The site on this DUF2787 domain-containing protein from Enterobacterales asks a binder to cover exposed aromatic and aliphatic side chains while accommodating the charges and amides scattered among them. Part of that surface is helix and part is loop, and a 63-residue minibinder has to fit both.

Target sequence: MNIIRQEGLSMPVSQELINIILAELSKKPPVKPNIRAVTLLFKDINYSAENGGFHPVEIRLITRNDEWYFDYITDFKYMGADPELEKEIDISWSQRYVFLSYAGDLPPGEGRDIFALWQRNFVHYHFLNIYTLTVMWES

Starting binder: MKISPELEERLKEALRKAKEESNDPDTLRAYLKKFLLEVMKEGDDEAPDQAIEASVEVSKNFQ

Modelled complex:
């Protein structure tokens, strides 16, 4: 995997974020044959509703016709009086929608500036080694 | 990137504490993470971006 396609939304993924994904996947190659998808979970192991911390991030890629595509990028936040981990930002190329917890569903292509800022911060957090990463290949 | 004098002093204190405990990259990153969490909890709109950028610059000096 050296290219990840972004069909479905006009929500650009930066080259820096793509490079992170490619580098981390190369460190943890699949064991099973006939891989169809991969999910990357970036977690701050100390994140809790009580103490705060860095919000967990889930990135899923899917294969189609021997090419790789973004499925979604989602981050999560503890919300509510009895806090539960809920989606805060959800960018779905496969379902062609953008969700921001404070604004709800947005038309495709809206929210690009917020997503660009979110990506810049995510890239910096990764550079600072804030996350513990789990890679899950699917057959 | 410009950083406020207040944030710069707090970053220098985090570096000082990291060096006193153990002068290694993992210890530095732990103090930088704590510094960033404190800044983000304070609710200023601009301070988190300044703190993140400065922390990345500091961390690059270990590489």
């Amino acid at each position: 995997m050296n290219i990840i396609r972004q069909e479905g939304l006009s929500m650009p993924v930066s080259q820096e974020l793509i490079n992170i994904i490619l580098a981390e996947l190369s460190k943890k190659p699949p064991v099973k044959p006939n891989i169809r998808a991969v999910t990357l979970l970036f977690k701050d192991i100390n994140y809790s509703a009580e103490n705060g911390g860095f919000h967990p991030v889930e990135i899923r890629l899917i294969t189609r016709n021997d090419e790789w595509y973004f499925d979604y990028i989602t981050d999560f936040k503890y919300m509510g009086a009895d806090p539960e981990l809920e989606k805060e930002i959800d960018i779905s190329w496969s379902q062609r929608y953008v969700f921001l917890s404070y604004a709800g569903d947005l038309p495709p292509g809206e929210g690009r500036d917020i997503f660009a800022l979110w990506q810049r911060n995510f890239v910096h957090y990764h550079f600072l080694n804030i996350y513990t990463l789990t890679v899950m290949w699917e057959s | 990137m410009k950083i406020s004098p207040e944030l710069e002093e707090r970053l220098k204190e985090a570096l000082r504490k990291a060096k006193e405990e153990s002068n290694d990259p993992d210890t530095l990153r732990a103090y930088l993470k704590k510094f960033l969490l404190e800044v983000m909890k304070e609710g200023d709109d601009e301070a988190p971006d300044q703190a993140i950028e400065a922390s990345v610059e500091v961390s690059k000096n270990f590489q």

At the start, binder helix 2 lies mainly against the target's loops, around Asp44 and Phe54, while helix 3 follows the target's helical stretch from Arg120 to Leu128. All structures and binding changes described here are computed, and none has been checked by measurement. Each candidate makes its substitutions in the working design, the best binder up to that point, and is compared with it.

R29I replaces an arginine in binder helix 2 that rests against the target's Leu128 and Asn129. Predicted affinity decreases. The candidate has no reliably modelled binding position, so its contacts are unknown. A short, branched side chain may lack the reach and polar tip that arginine offers here.

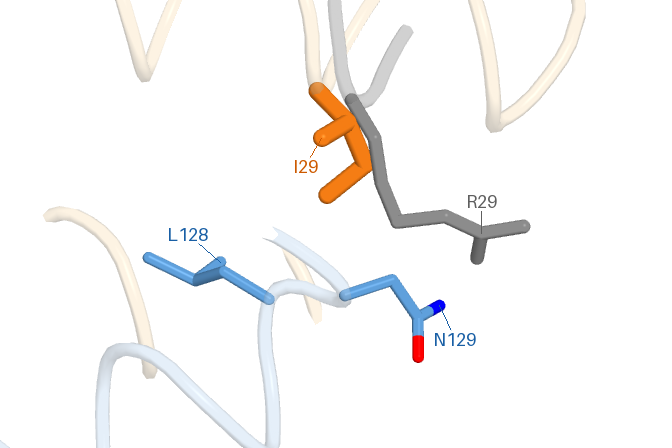
R29I beside the target's Leu128 and Asn129, with the old side chain in gray, the new one in orange and target residues in blue. The close-ups each come from a single predicted structure, whose polar contacts are dashed; the text follows the consensus of the predictions, so the two can differ.

R29E puts a negative charge in place of the same arginine, the partner of target Leu128 and Asn129. This candidate comes out behind in the prediction, again with an uncertain placement. Since a nonpolar and an acidic replacement both fall short, arginine's length and hydrogen-bond donors may be what the position uses.

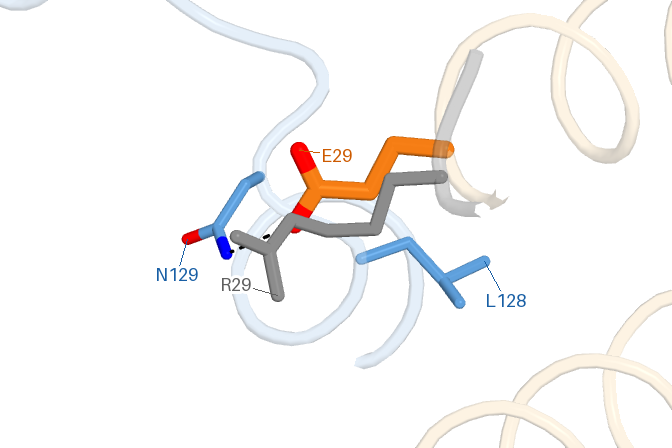
R29E with the target's Leu128 and Asn129.

L37E/E53R changes both binding helices. Leu37 covers the target's Gly53 and Phe54, and the binder's Glu53 forms a salt bridge with target Arg120. The predicted effect is negative, and no dependable complex emerges. A carboxylate beside an aromatic ring and an arginine facing another arginine are both plausible liabilities, but their effects cannot be separated.

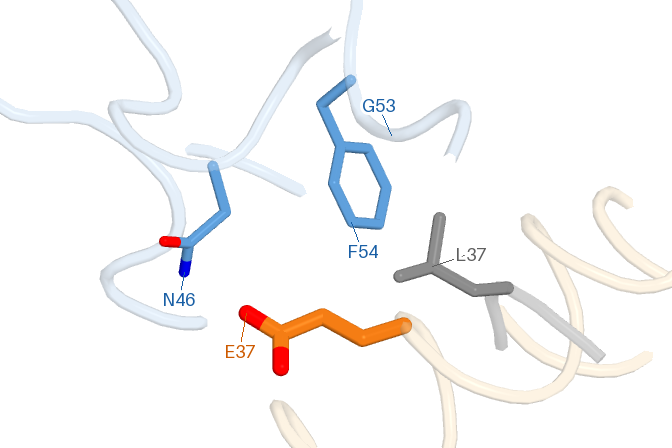
L37E near the target's Asn46, Gly53 and Phe54.

In K33L/K60R, the residues replaced are Lys33, which pairs with the target's Asp44 and lies along its Phe54, and Lys60, which touches its Phe127. Predicted affinity falls, and the binder's position becomes unclear. Leucine cannot form the salt bridge, whereas arginine keeps the charge at position 60. That makes K33L the likelier cause, though the pair does not prove it.

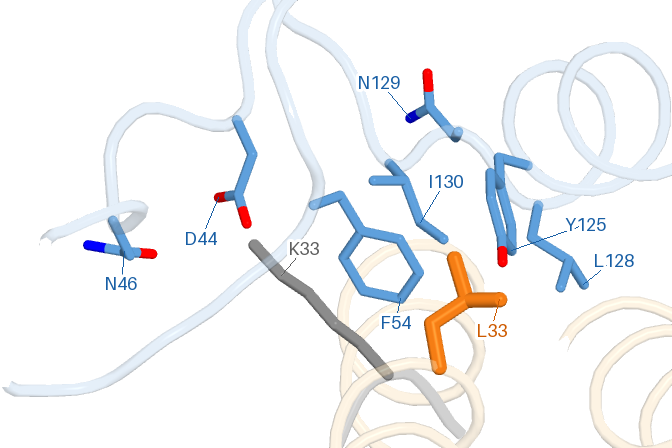
K33L, overlaid on the earlier design's pose, among the target's Asp44, Asn46, Phe54, Tyr125, Leu128, Asn129 and Ile130.

K33N alters Lys33 alone, exchanging the partner of target Asp44 and Phe54 for a small amide. The candidate finishes behind in the prediction, without a trustworthy binding geometry. Polarity by itself appears insufficient: asparagine has neither the positive charge for the aspartate nor the long hydrocarbon stem for the ring.

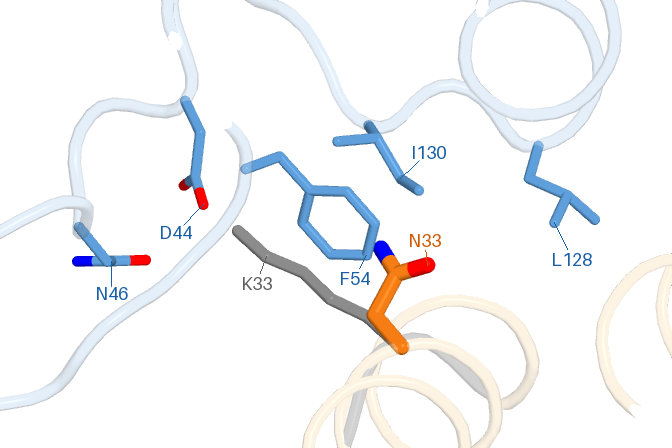
K33N, overlaid on the earlier design's pose, with the target's Asp44, Asn46, Phe54, Leu128 and Ile130.

I52S acts on helix 3, where Ile52 sits against the target's His124 and Tyr125. The predicted effect on binding is negative. No contacts can be assigned with confidence, but serine is much smaller and more polar, and probably leaves those rings poorly covered.

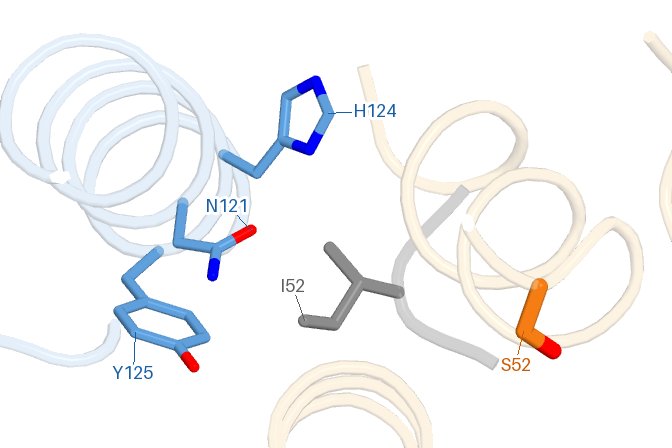
I52S, overlaid on the earlier design's pose, near the target's Asn121, His124 and Tyr125.

S59D adds a charge farther along helix 3, where Ser59 only grazes the target's Phe127 and Leu128. Predicted affinity decreases, and the modelled placement is unreliable. A carboxylate this close to nonpolar side chains would probably give up water without gaining a partner.

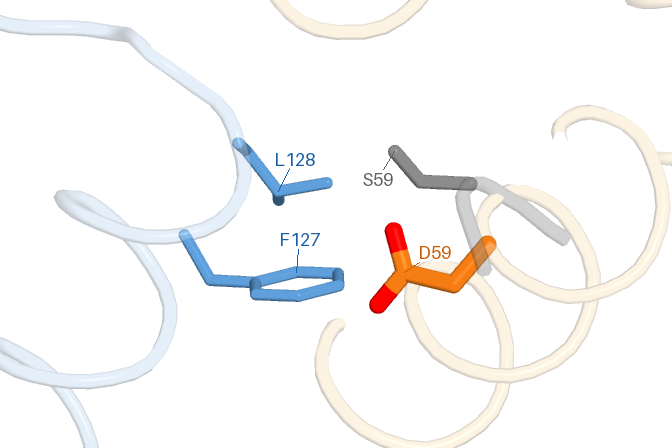
S59D, overlaid on the earlier design's pose, beside the target's Phe127 and Leu128.

E53L substitutes a hydrophobic side chain for the binder glutamate that pairs with target Arg120. It comes out behind in the prediction and yields no well-defined complex. The cost could come from losing the salt bridge or from setting a bulky nonpolar group beside a charge, and this candidate cannot tell the two apart.

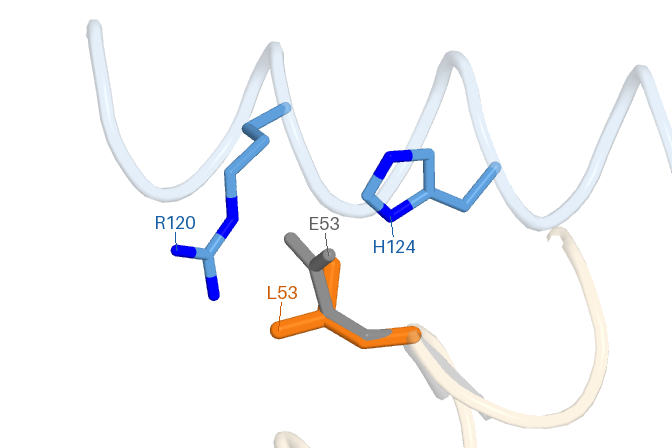
E53L with the target's Arg120 and His124.

D49Q lengthens and neutralizes Asp49, a helix 3 residue in only faint contact with the target's Asn121. Predicted affinity increases greatly, and this becomes the working design. Gln49 hydrogen-bonds to Asn121 and lies against target Leu117, probably because the extra methylene brings its amide within reach.

The rest of the interface shifts too. Binder Arg29 gains a hydrogen bond to the backbone of target Phe127. The gain comes despite binder Lys41 losing its bond to the backbone of target Asn51, binder Ser55 leaving target Leu128, and binder Glu46 approaching the like charge of target Glu88.

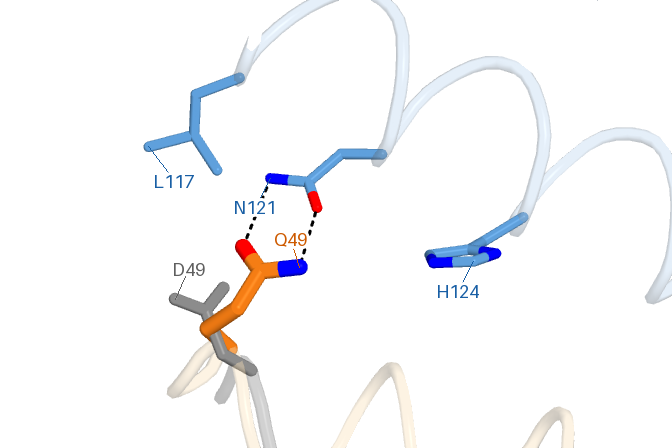
D49Q among the target's Leu117, Asn121 and His124.

S59A removes the hydroxyl from Ser59, which still only brushes the target's Phe127 and Leu128. The predicted effect is positive, and the substitution joins Gln49 in the working design. Ala59 now settles against Phe127. A methyl group likely suits this nonpolar patch better than a hydroxyl or the carboxylate tried earlier, and alanine also favors a helix.

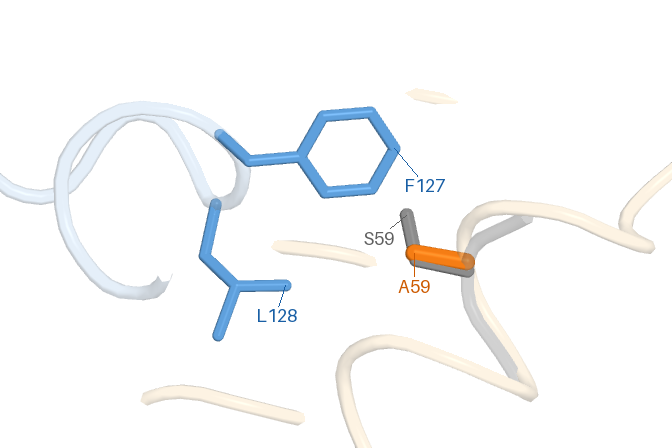
S59A beside the target's Phe127 and Leu128.

K33D reverses the charge of Lys33, which at this stage pairs with the target's Asp44 and contacts its Phe54 and Ile130. The candidate comes out far behind in the prediction, with no credible docked arrangement. Aspartate would face another aspartate while offering little to the nonpolar neighbors, which plausibly explains the size of the loss.

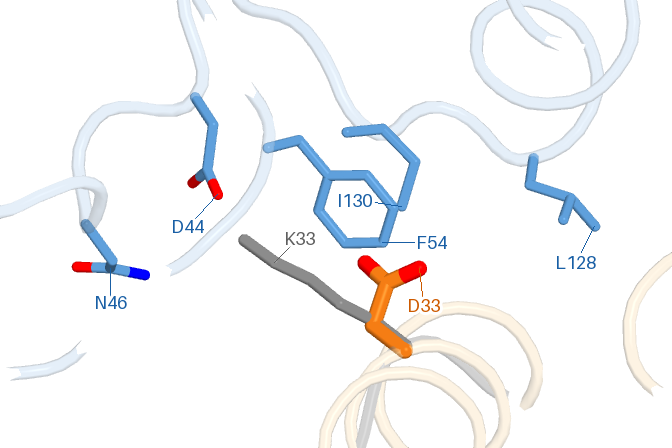
K33D, overlaid on the earlier design's pose, with the target's Asp44, Asn46, Phe54, Leu128 and Ile130.

L37Y/A59L enlarges both Leu37, over the target's Gly53 and Phe54, and Ala59, against its Phe127. Predicted affinity goes down. Tyr37 hydrogen-bonds to target Asp44 and contacts that residue along with Asn46 and Phe54, while Leu59 reaches both Phe127 and Leu128. However, binder Lys33 loses its salt bridge and its contact with Phe54. The tyrosine seems to displace a more valuable interaction, although this pair does not isolate it.

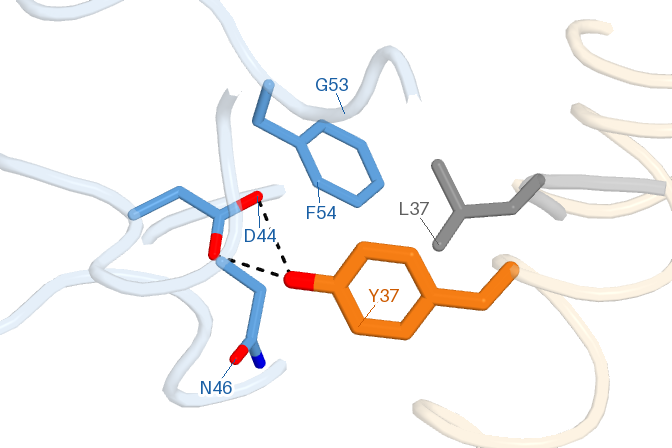
L37Y among the target's Asp44, Asn46, Gly53 and Phe54.

L37V/P48Y shortens Leu37, the neighbor of target Gly53 and Phe54, and replaces Pro48 in helix 3, which has no consistent target contact. This candidate comes out ahead in the prediction, and both substitutions are carried forward. Val37 keeps the Phe54 contact, Tyr48 hydrogen-bonds to the target's Tyr125, and binder Lys41 recovers its bond to the backbone of target Asn51. The tyrosine may extend the interface while the smaller valine lets the loop fit more comfortably, but neither can be credited alone.

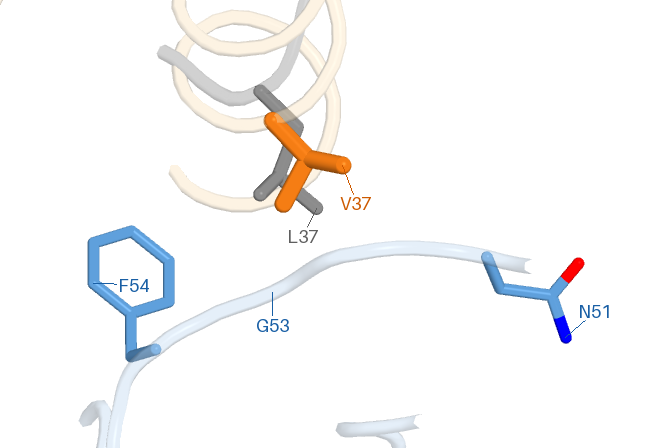
L37V near the target's Asn51, Gly53 and Phe54.

E53G removes the binder side chain that forms the salt bridge to target Arg120. Predicted affinity is essentially unchanged, and the working design keeps its glutamate. Glycine makes no lasting target contact, so the bridge appears dispensable in this design. The earlier loss with leucine may therefore reflect unwelcome bulk, or a starting interface that depended more on the bridge.

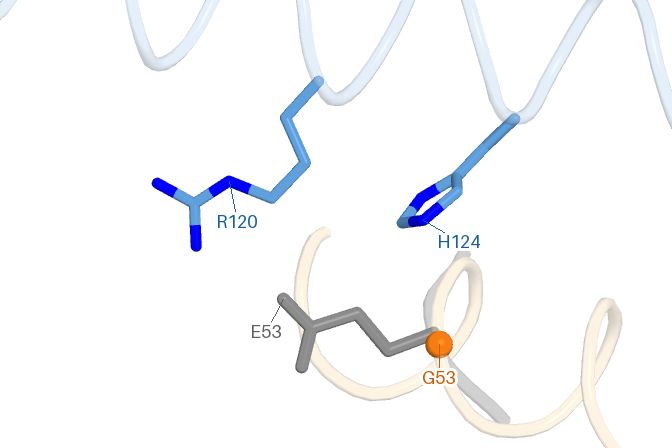
E53G with the target's Arg120 and His124.

A59L now appears on its own, at an alanine that in the current working design makes only marginal contact with the target's Phe127 and Leu128. The predicted effect is neutral, so alanine stays. Leu59 rests against both residues, and binder Glu53 gains a hydrogen bond to target His124. The contacts do not explain why this brings no benefit. The result does point toward Tyr37 as the problem in L37Y/A59L, although the background differs.

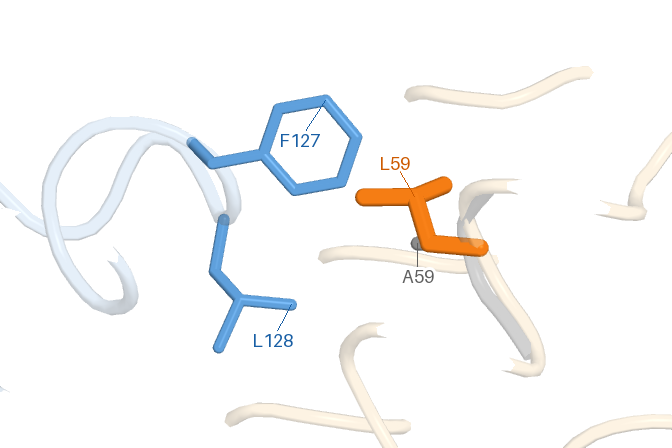
A59L beside the target's Phe127 and Leu128.

K33E/Q49N changes a polar contact on each helix. Lys33 pairs with the target's Asp44, hydrogen-bonds to its Asn46 and touches its Phe54 and Ile130, while Gln49 hydrogen-bonds to its Asn121. Predicted affinity decreases sharply. Glu33 still meets Phe54 but sits near the like charge of Asp44, and Asn49 only skims target Leu117, Arg120 and Asn121. Binder Arg29 also loses its backbone hydrogen bond, and Val37 leaves Phe54. Repulsion and insufficient reach may both contribute, in unknown proportions.

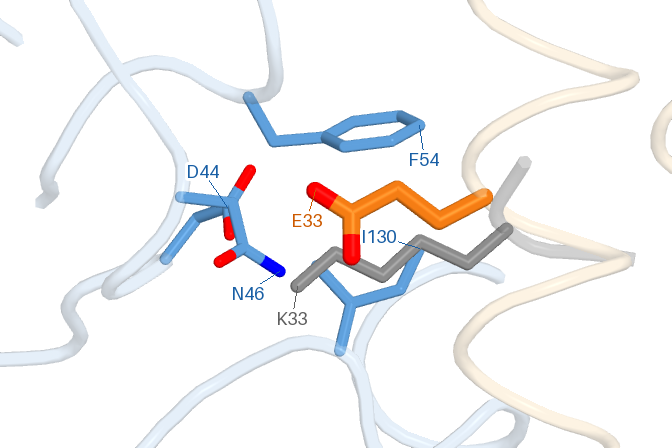
K33E with the target's Asp44, Asn46, Phe54 and Ile130.

R29F/M40T replaces Arg29, which bonds to the backbone of target Phe127 and leans on Leu128 and Asn129, together with Met40, which covers target Gly53 and Phe54. The predicted effect is strongly negative. Phe29 retains the Leu128 and Asn129 contacts but cannot donate the hydrogen bond, and Thr40 no longer holds any regular contact with the target. Either loss could account for the result. The first would be consistent with the earlier replacements of Arg29.

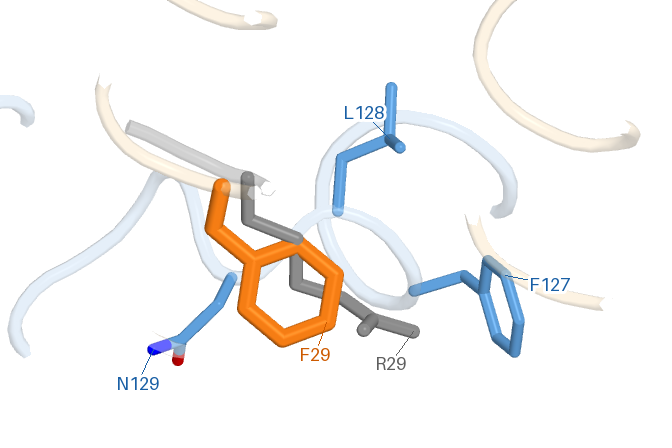
R29F beside the target's Phe127, Leu128 and Asn129.

L32Y/Q63I alters two peripheral residues: Leu32 in helix 2 just reaches the target's Leu128, and the terminal Gln63 just reaches its Phe127. The pair falls far behind in the prediction. Tyr32 makes fuller contact with Leu128, while Ile63 remains marginal. Binder Ser55 and Ala59 gain contact with Leu128 and Phe127 respectively, but Arg29 loses both its backbone bond and its hold on Leu128. Crowding of the arginine by tyrosine is a plausible reason, though the substitutions are not separated.

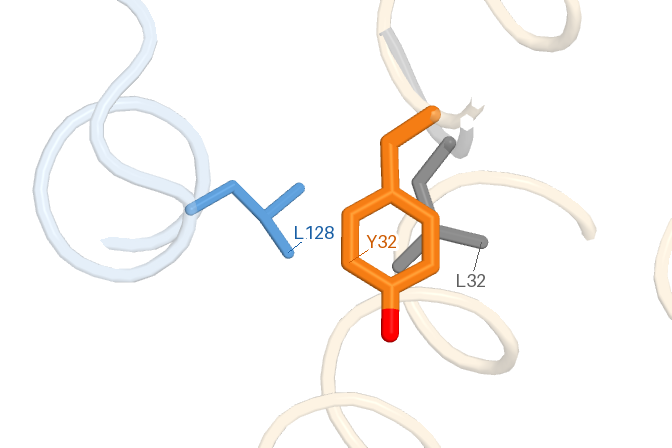
L32Y next to the target's Leu128.

Q49D/V56Q restores aspartate in place of the glutamine bonded to target Asn121, and puts an amide in place of Val56, which nestles among target His124, Phe127 and Leu128. Predicted affinity decreases by a wide margin. Asp49 has no persistent contact. Gln56 keeps His124 and bonds to the backbone of target Arg120, but gives up Phe127 and Leu128. Binder Ile52 gains contact with Asn121, while Lys33 loses its bond to target Asn46, Leu36 leaves Phe54 and Lys60 leaves Phe127. Undoing D49Q is probably costly in itself, so the valine's share is uncertain.

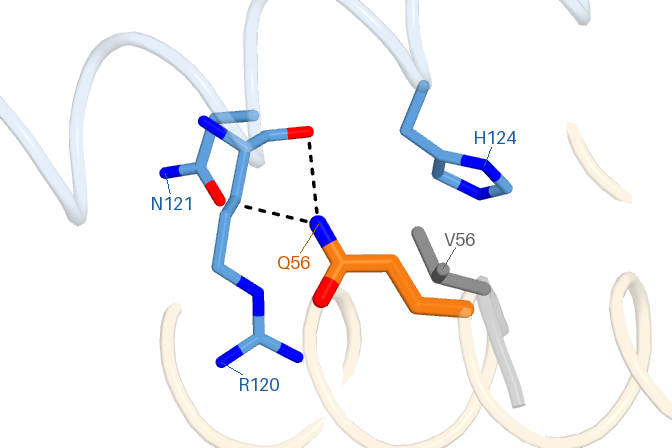
V56Q near the target's Arg120, Asn121 and His124, with the old binder overlaid on the new pose.

The best design overall is the one reached with L37V/P48Y, carrying L37V/P48Y/D49Q/S59A relative to the start. Its interface is modelled with confidence, and its predicted affinity is far higher than that of the starting binder.

Final binder: MKISPELEERLKEALRKAKEESNDPDTLRAYLKKFLVEVMKEGDDEAYQQAIEASVEVAKNFQ

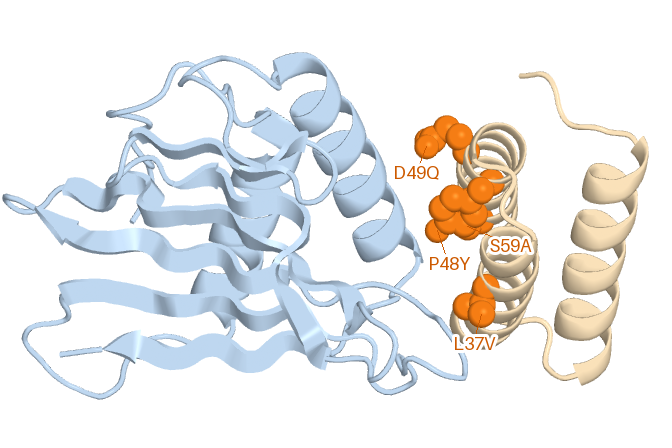
The whole final complex, with the target in pale blue, the binder in pale orange and the side chains that differ from the start as orange spheres.

On helix 2, the predictions favor long, positively charged side chains at positions 29 and 33. Arg29 reaches the backbone of target Phe127, and Lys33 serves target Asp44 and Asn46 with its tip and Phe54 and Ile130 with its stem. Every candidate that replaces either one loses predicted affinity. Binder Leu36, Val37 and Met40 supply aliphatic cover for Phe54, and Lys41 bonds to the backbone of target Asn51.

On helix 3, the clearest predicted gain comes from glutamine at 49, a neutral amide long enough to reach target Asn121. The favored design also has hydrophobic Ile52 and Val56 against the target helix from His124 to Leu128, and Lys60 beside Phe127. Tyr48 bonds to target Tyr125, although its benefit is seen only together with Val37. Position 59 favors a nonpolar residue, with alanine sufficient, and position 53 tolerates glycine in place of glutamate.

The predictions argue against acids at 29, 33, 49 and 59, a small polar residue at 52 and leucine at 53. More tentatively, they disfavor large aromatics at 32 and 37, where added contacts come with the loss of those made by Arg29 or Lys33.